# Mutating an antibody against D-alanine--poly(phosphoribitol) ligase subunit 2

A phenylalanine on a target helix, ringed by side chains from both antibody chains, was the most distinctive residue of this site. The target was D-alanine--poly(phosphoribitol) ligase subunit 2 from Alphaproteobacteria, possibly a single domain of it, and the binder was an antibody Fv. All structures and outcomes here were computed, and none was measured in a laboratory.

Target sequence: MTNYVQWLKGWFAERAPEIKLAPEENFFEQGAIDSFGVIELIEEIEENYSIRFSNEDFQDRRFSSIKGLGELLAEKSQP

Starting binder: VH: EVQLVESGGGLVQPGGSLRLSCAASGYSFMIYHANWVRQAPGKGLEWMGWIQSGFDETIYADSVKGRFTFSLDTSKSTAYLQMNSLRAEDTAVYYCARQRGGAIFGYWGQGTLVTVSS VL: DIQMTQSPSSLSASVGDRVTITCKASQNIGSSLAWYQQKPGKAPKALIYSTSNRASGVPYRFSGSGSGTDFTLTISSLQPEDFATYYCQQSYSKLFTFGQGTKVEIK

In silico complex, binder last:
């Protein structure tokens, strides 16, 4: 079982340690990541987990929170 | 392999206009910053600004604000640079560049020369 | 704007020498600094990002260090193919800026 939420929590804690980010909070609105950070995050996820993002994934409302993105990643990893 | 190819450079008179293109191949990422960087002959690198897909954000360096316009055609993975009211000091090689991981300018094109001269 | 000042402007060195180039920012930029190599007639190539991370395919003789306002690119054993101009660049601000460049000439 892959714990995407725990991995994402670690990623944000390392890059934005000054921001108290709850898993359901919108990390764009909280200022925890910008558009450059999104590209870095996506590329790390695709490399580490062999997952491919699409335009529809980026437009998914779940893309904006640790909890939501974790759910999206779990869906993309299922057979 | 990711490649960026600039085109549209050439000789133009002062006050004229020119449009440059930056076409990407081997790069299918839907979110990116297309950066423009220029280099006058014998001089250093000058960042001119970027346009971002996805969040519709554009930033211009002060030296080009008002005269230059960035745009994207995301369906063709192509960025455009519209240059108006060209001056002799705009003579340079114009590069496009894109982020690769943590490197803001991780992919570069080979550049296209713009010469502004009477 | 954040000004990036490199030193020296140019240097000559022999193959095998240790070469050090410095870059100073006009304000604290944390670790948001990159280094680029540009050979004559070619586009720049990323060497180092986030102060000390080597870009893909960059030889281990290239290393970066520093933080805050003072940063260093080191070439531990200069090779003939390292003849180039080197630029630092900050990404702390969305208004990116480059240093003015350091030309490295091989004796």
């Amino acid at each position: 079982m892959t714990n995407y939420v725990q991995w994402l929590k670690g990623w944000f804690a390392e890059r934005a340690p000054e921001i108290k980010l709850a898993p359901e909070e919108n990390f764009f609105e909280q200022g925890a990541i910008d558009s450059f950070g999104v590209i870095e995050l996506i590329e790390e996820i695709e490399e580490n987990y062999s997952i491919r993002f699409s335009n529809e994934d980026f437009q998914d409302r779940r893309f904006s929170s640790i909890k939501g993105l974790g759910e999206l990643l779990a869906e993309k990893s299922q057979p | 392999e990711v490649q960026l190819v600039e085109s549209g450079g050439g000789l133009v008179q002062p006050g004229g206009s020119l449009r440059l293109s930056c076409a990407a191949s081997g790069y299918s990422f839907m979110i990116y910053h297309a950066n423009w960087v220029r280099q006058a002959p014998g001089k250093g690198l000058e960042w001119m600004g970027w346009i971002q897909s996805g969040f519709d954000e554009t930033i211009y360096a002060d030296s080009v604000k008002g005269r230059f316009t960035f745009s994207l055609d995301t369906s063709k993975s192509t960025a455009y640079l519209q240059m108006n009211s060209l001056r002799a000091e705009d003579t340079a090689v114009y590069y496009c560049a894109r982020q690769r991981g943590g490197a803001i300018f991780g992919y570069w094109g080979q550049g296209t020369l713009v010469t502004v001269s009477s | 704007d954040i000004q990036m000042t490199q030193s020296p402007s140019s240097l000559s060195a022999s193959v095998g020498d240790r070469v050090t180039i410095t870059c100073k920012a006009s304000q604290n930029i944390g670790s948001s600094l990159a280094w680029y190599q540009q050979k004559p007639g070619k586009a720049p190539k990323a060497l180092i990002y986030s102060t000390s991370n080597r870009a893909s395919g960059v030889p281990y003789r290239f290393s970066g260090s520093g933080s805050g306002t003072d940063f260093t690119l080191t070439i531990s054993s200069l090779q003939p193919e390292d003849f180039a101009t080197y630029y630092c660049q900050q990404s702390y601000s969305k208004l990116f800026t480059f240093g003015q460049g350091t030309k490295v000439e091989i004796k």

Binder residues carry H: (heavy) or L: (light), numbered sequentially along each chain. Target residues have no prefix, so that phenylalanine is F36. Each design was built on, and compared with, the best so far, called the incumbent.

## H:I104F

H:I104, in CDR-H3, rested against F36. After H:I104F, predicted affinity was much lower, and no reliable pose emerged. The space beside F36 was perhaps too tight for another ring.

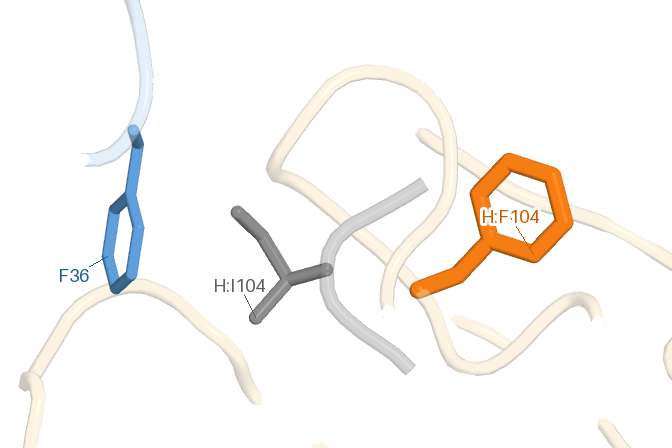
H:I104F beside F36, with the old side chain gray, the new one orange and target residues blue. The close-ups each come from a single predicted structure, whose polar contacts are dashed; the text goes by what most predictions agree on, which may be fewer bonds.

## H:F55L

H:F55, in CDR-H2, lay against F28, S35 and F58. With leucine in its place, predicted affinity fell. The complex could not be modelled with confidence, but leucine plausibly covered this aromatic patch less well than a flat ring.

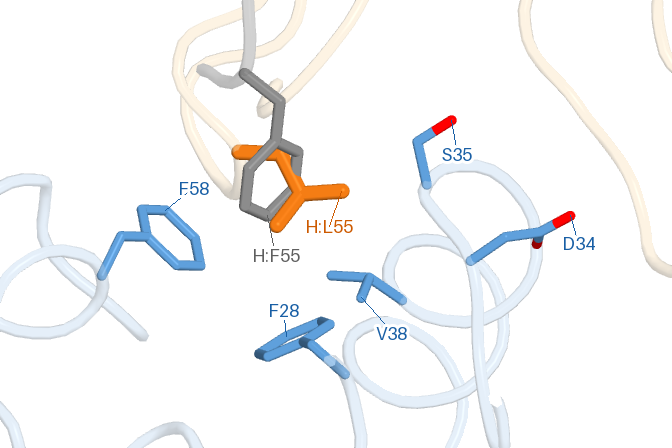
H:F55L with F28, D34, S35, V38 and F58.

## H:Q99K and L:F96P

H:Q99, in CDR-H3, hydrogen-bonded to the F36 backbone and touched F36 and I39, while L:F96, in CDR-L3, also met F36. Together, the mutations were predicted to make the antibody bind far worse. No dependable pose resulted. Either a charge beside hydrophobic residues or the loss of a ring could have been responsible.

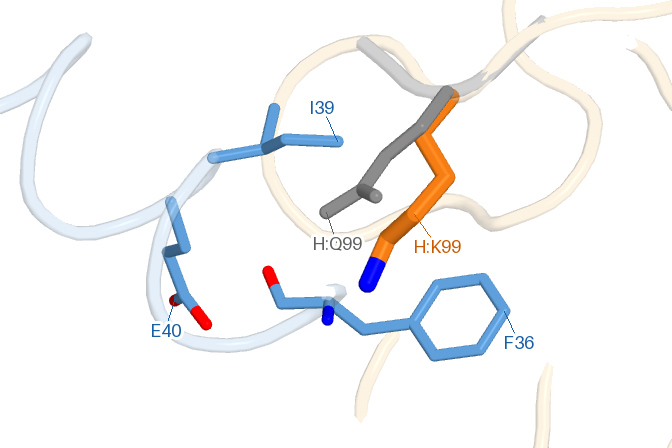
H:Q99K, laid onto the earlier design's pose, with F36, I39 and E40.

## H:Q99T and L:K94Y

This design replaced the same glutamine along with L:K94, a CDR-L3 residue that only grazed D34. Against the incumbent, predicted binding was much worse, and the placement was uncertain. Threonine may have been too short to reach the F36 backbone, though the tyrosine's share was unknown.

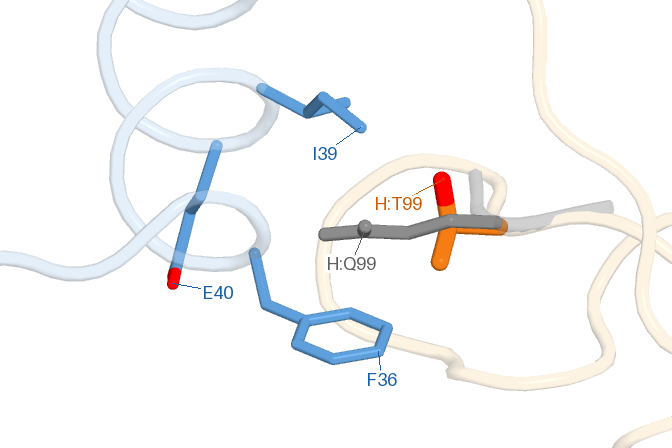
H:Q99T, laid onto the earlier design's pose, with F36, I39 and E40.

## H:G54L and H:F55Y

In CDR-H2, H:G54 scarcely reached F58, and H:F55 covered F28, S35 and F58. The predicted change for the pair was a decrease in affinity.

H:L54 now met F58, while H:Y55 kept F28 and traded S35 and F58 for V38. H:Y32 also replaced H:I31 against F58. The packing had apparently been rearranged for the worse, but neither mutation could be blamed alone.

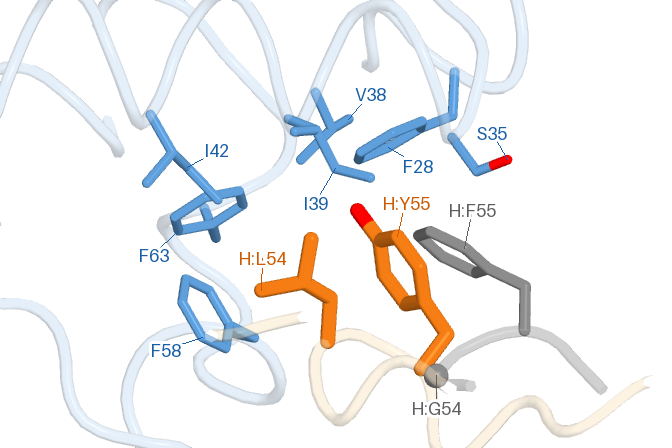
H:G54L and H:F55Y with F28, S35, V38, I39, I42, F58 and F63.

## H:S28P

H:S28, in CDR-H1, had no lasting contact with the target. After H:S28P, predicted affinity was much higher, and this design became the incumbent.

The proline settled against S54 and F58. The backbones of H:F29 and H:M30 gained hydrogen bonds to N55, and H:M30 reached Q59, although H:F29 left I42. Proline restricts backbone rotation, so it probably held the loop in a suitable shape while adding nonpolar surface.

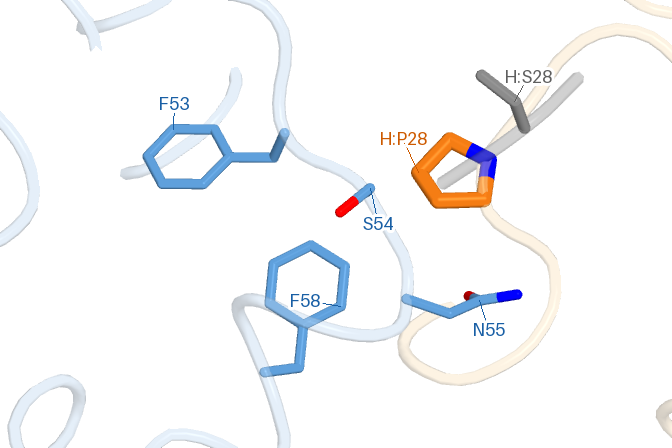
H:S28P, with the old binder laid onto the new pose, near F53, S54, N55 and F58.

## H:M30L

H:M30, in CDR-H1, touched N55 and Q59 and bonded to N55 through its backbone. When leucine was put there, predicted affinity held about level, and the incumbent stayed.

Leucine kept all these contacts, though H:F55 lost touch with V38. A similarly sized hydrophobic side chain seemed sufficient, since the hydrogen bond came from the main chain.

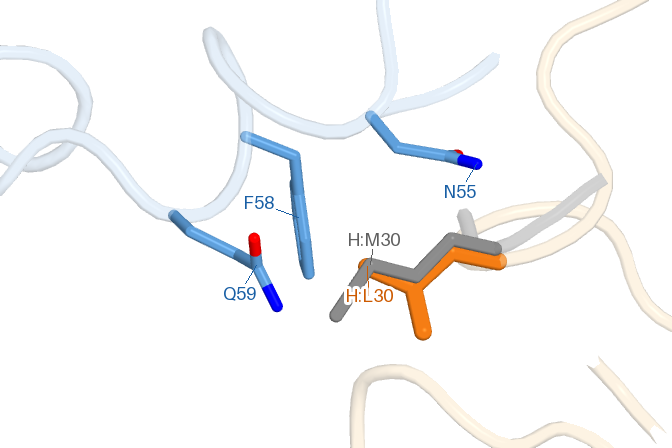
H:M30L with N55, F58 and Q59.

## H:Q52V

H:Q52, in CDR-H2, only brushed S35 in the incumbent. H:Q52V was predicted to make the antibody bind far worse.

Valine made no stable contact. In CDR-H1, H:P28 lost S54, both backbone bonds to N55 disappeared, and H:F29 moved against I42 and E43. The glutamine's own slight contact could not explain this, so it may have supported the neighboring loop.

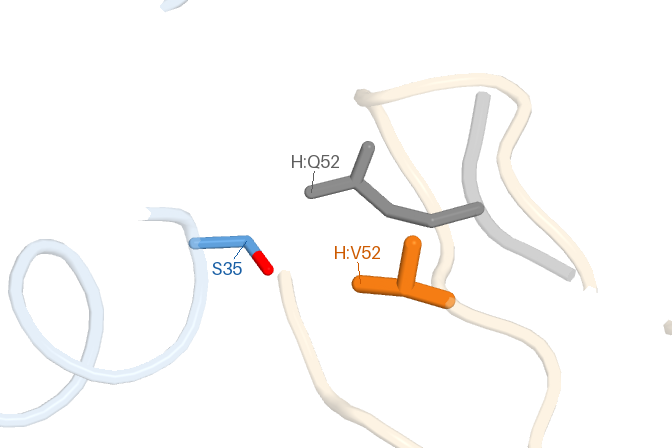
H:Q52V beside S35.

## H:Q99G

Here H:Q99, with its bond to the F36 backbone and its packing against F36 and I39, was mutated alone. Relative to the incumbent, computed binding was worse.

Glycine had no consistent contact with the target. This isolated change suggested that the glutamine side chain was useful, although added loop flexibility could also have mattered.

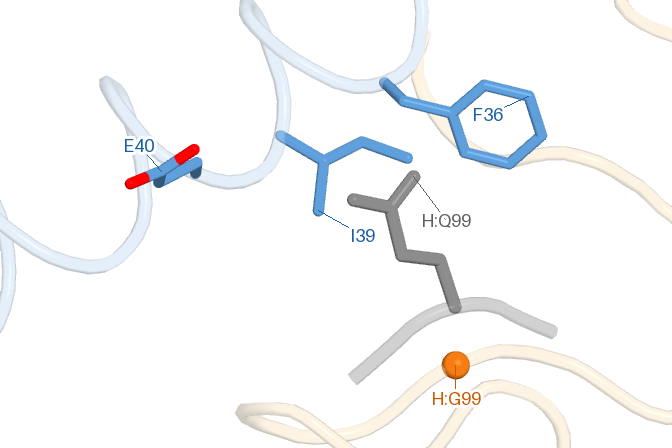
H:Q99G with F36, I39 and E40.

## H:Q52V and L:F96W

This design changed H:Q52, at the edge of S35, and L:F96, which leaned on F36. The predicted effect was a large decrease in affinity.

Valine skimmed S35 and tryptophan still met F36, but the H:P28 contact with S54 and both N55 bonds vanished again. H:Q52V alone had caused those losses, so little could be learned about the tryptophan beyond its failure to compensate.

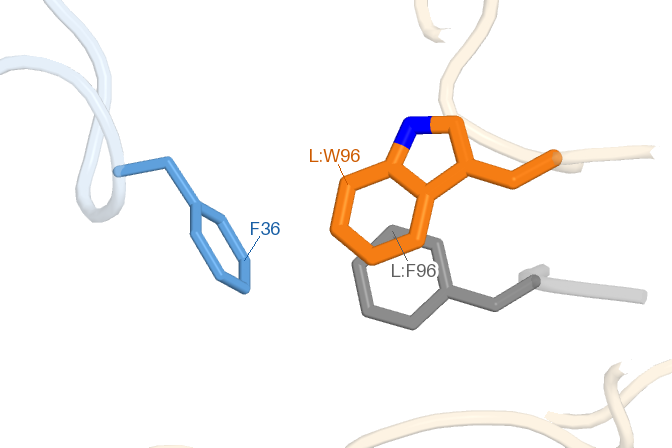
L:F96W beside F36.

## H:M30Y and H:H33L

In CDR-H1, H:M30 engaged N55 and Q59, while H:H33 hydrogen-bonded to S35 and touched S35 and F36. After both mutations, predicted affinity was much lower.

H:Y30 kept the backbone bond and contacted I42, N55 and F58, but not Q59. H:L33 touched F36 and I39 but could not hydrogen-bond to S35. Losing that polar partner was a plausible cause, as was the tyrosine's bulk.

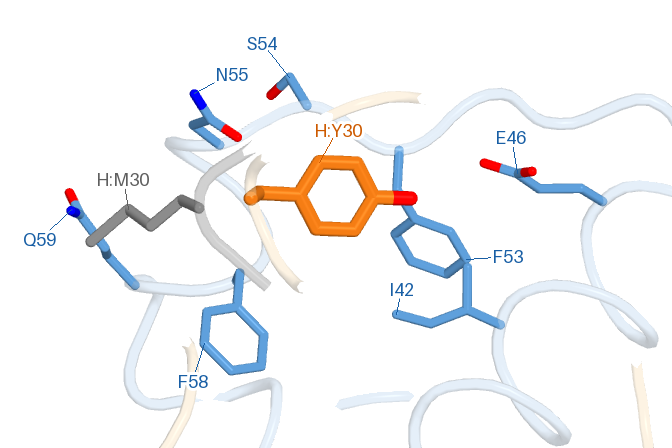
H:M30Y with I42, E46, F53, S54, N55, F58 and Q59.

## H:F29Y

H:F29, in CDR-H1, bonded to N55 through its backbone. With tyrosine there, predicted affinity fell sharply.

The pose shifted, and H:Y29 had no persistent target contact. H:P28 lost S54, and H:M30 lost Q59 and its N55 bond, while H:Y32 picked up F58 and H:H33 picked up I39. The added hydroxyl may have disturbed the loop's own packing.

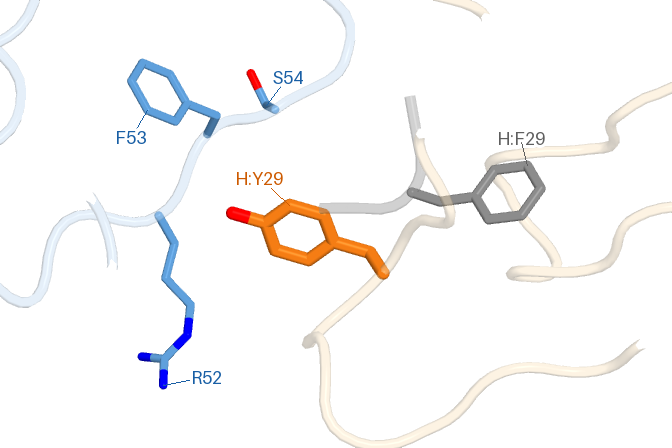
H:F29Y, with the old binder laid onto the new pose, near R52, F53 and S54.

## H:I31N and H:Q99V

H:I31, in CDR-H1, nestled against V38, I39 and F58, and H:Q99 engaged F36 and I39. The pair was predicted to make the antibody bind far worse, and it yielded no trustworthy pose. Asparagine would be a poor match for a hydrophobic patch, and valine's side chain cannot hydrogen-bond, so either could have contributed.

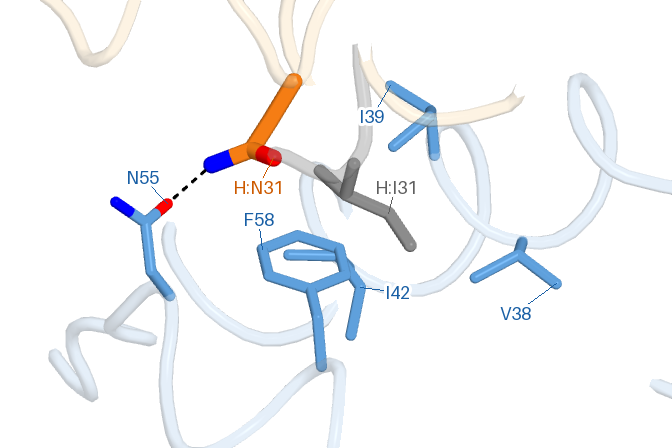
H:I31N with V38, I39, I42, N55 and F58.

## H:I31P

This time only H:I31, the partner of V38, I39 and F58, changed. Compared with the incumbent, predicted binding was much worse.

Proline touched I42 and F58 but lost V38 and I39. Also gone were the H:P28 contact with S54, the H:F29 bond to N55 and the H:R98 salt bridge with E43. Unlike at H:28, proline here probably distorted the loop, and it lacked isoleucine's reach.

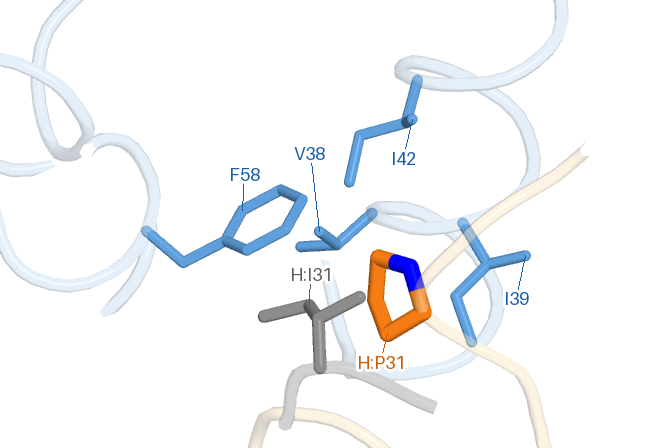
H:I31P with V38, I39, I42 and F58.

## H:G54F and H:G101K

H:G54, in CDR-H2, had no regular contact in the incumbent, and H:G101, in CDR-H3, made a backbone hydrogen bond to E43. The predicted change was an increase in affinity, and this design became the incumbent.

H:F54 lay against F28, F58 and F63. H:K101 kept the backbone bond, touched E40 and E43, and formed a salt bridge with E47. H:R100 gained a salt bridge with E43, and the H:G102 backbone bonded to E40. The H:F29 bond to N55 was lost, as was packing of H:Y32 on E43 and H:Q99 on F36. A ring among aromatics and a positive charge among glutamates both made chemical sense, but neither was tested alone.

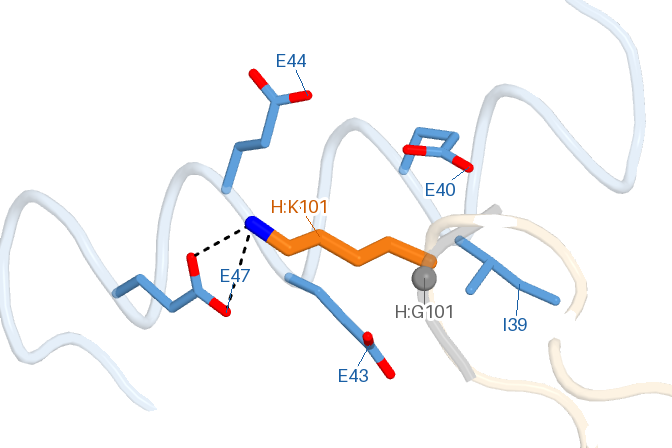
H:G101K with I39, E40, E43, E44 and E47.

## The best design overall

The best design carried H:S28P, H:G54F and H:G101K. It had a confidently modelled interface and was predicted to bind far better than the starting antibody.

Final binder: VH: EVQLVESGGGLVQPGGSLRLSCAASGYPFMIYHANWVRQAPGKGLEWMGWIQSFFDETIYADSVKGRFTFSLDTSKSTAYLQMNSLRAEDTAVYYCARQRKGAIFGYWGQGTLVTVSS VL: DIQMTQSPSSLSASVGDRVTITCKASQNIGSSLAWYQQKPGKAPKALIYSTSNRASGVPYRFSGSGSGTDFTLTISSLQPEDFATYYCQQSYSKLFTFGQGTKVEIK

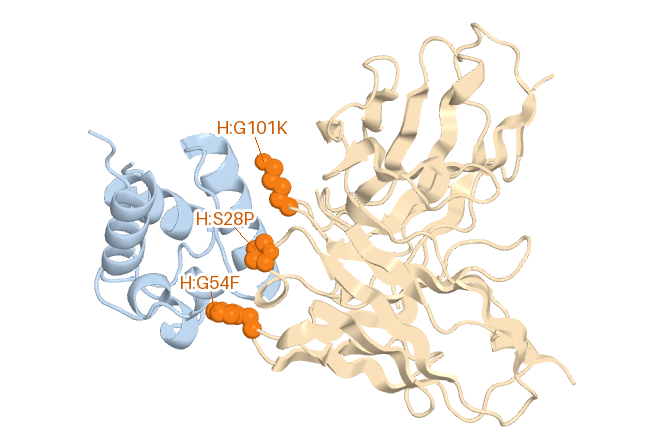
The final complex, with the target pale blue, the binder pale orange and side chains that differ from the start as orange spheres.

## What this target wants from a binder

The predictions favored a snug surround for F36, finally supplied by H:H33, H:W50, L:K94 and L:F96, with H:H33 and H:E57 hydrogen-bonding to S35. They favored hydrophobic cover for V38 and F58, using isoleucine at H:31 and phenylalanine at H:55, and proline at H:28 against S54 and F58. Either methionine or leucine served at H:30, whose backbone bonded to N55.

As a pair, they favored phenylalanine at H:54, facing F28, F58 and F63, and lysine at H:101, joining H:R98 and H:R100 against the acidic stretch of E40, E43 and E47.

They disfavored phenylalanine at H:104, leucine at H:55, proline at H:31 and every tested replacement of H:Q99, though only glycine was isolated there. H:Q52V and H:F29Y were also best avoided: both original side chains had little direct contact, yet apparently helped keep CDR-H1 in place.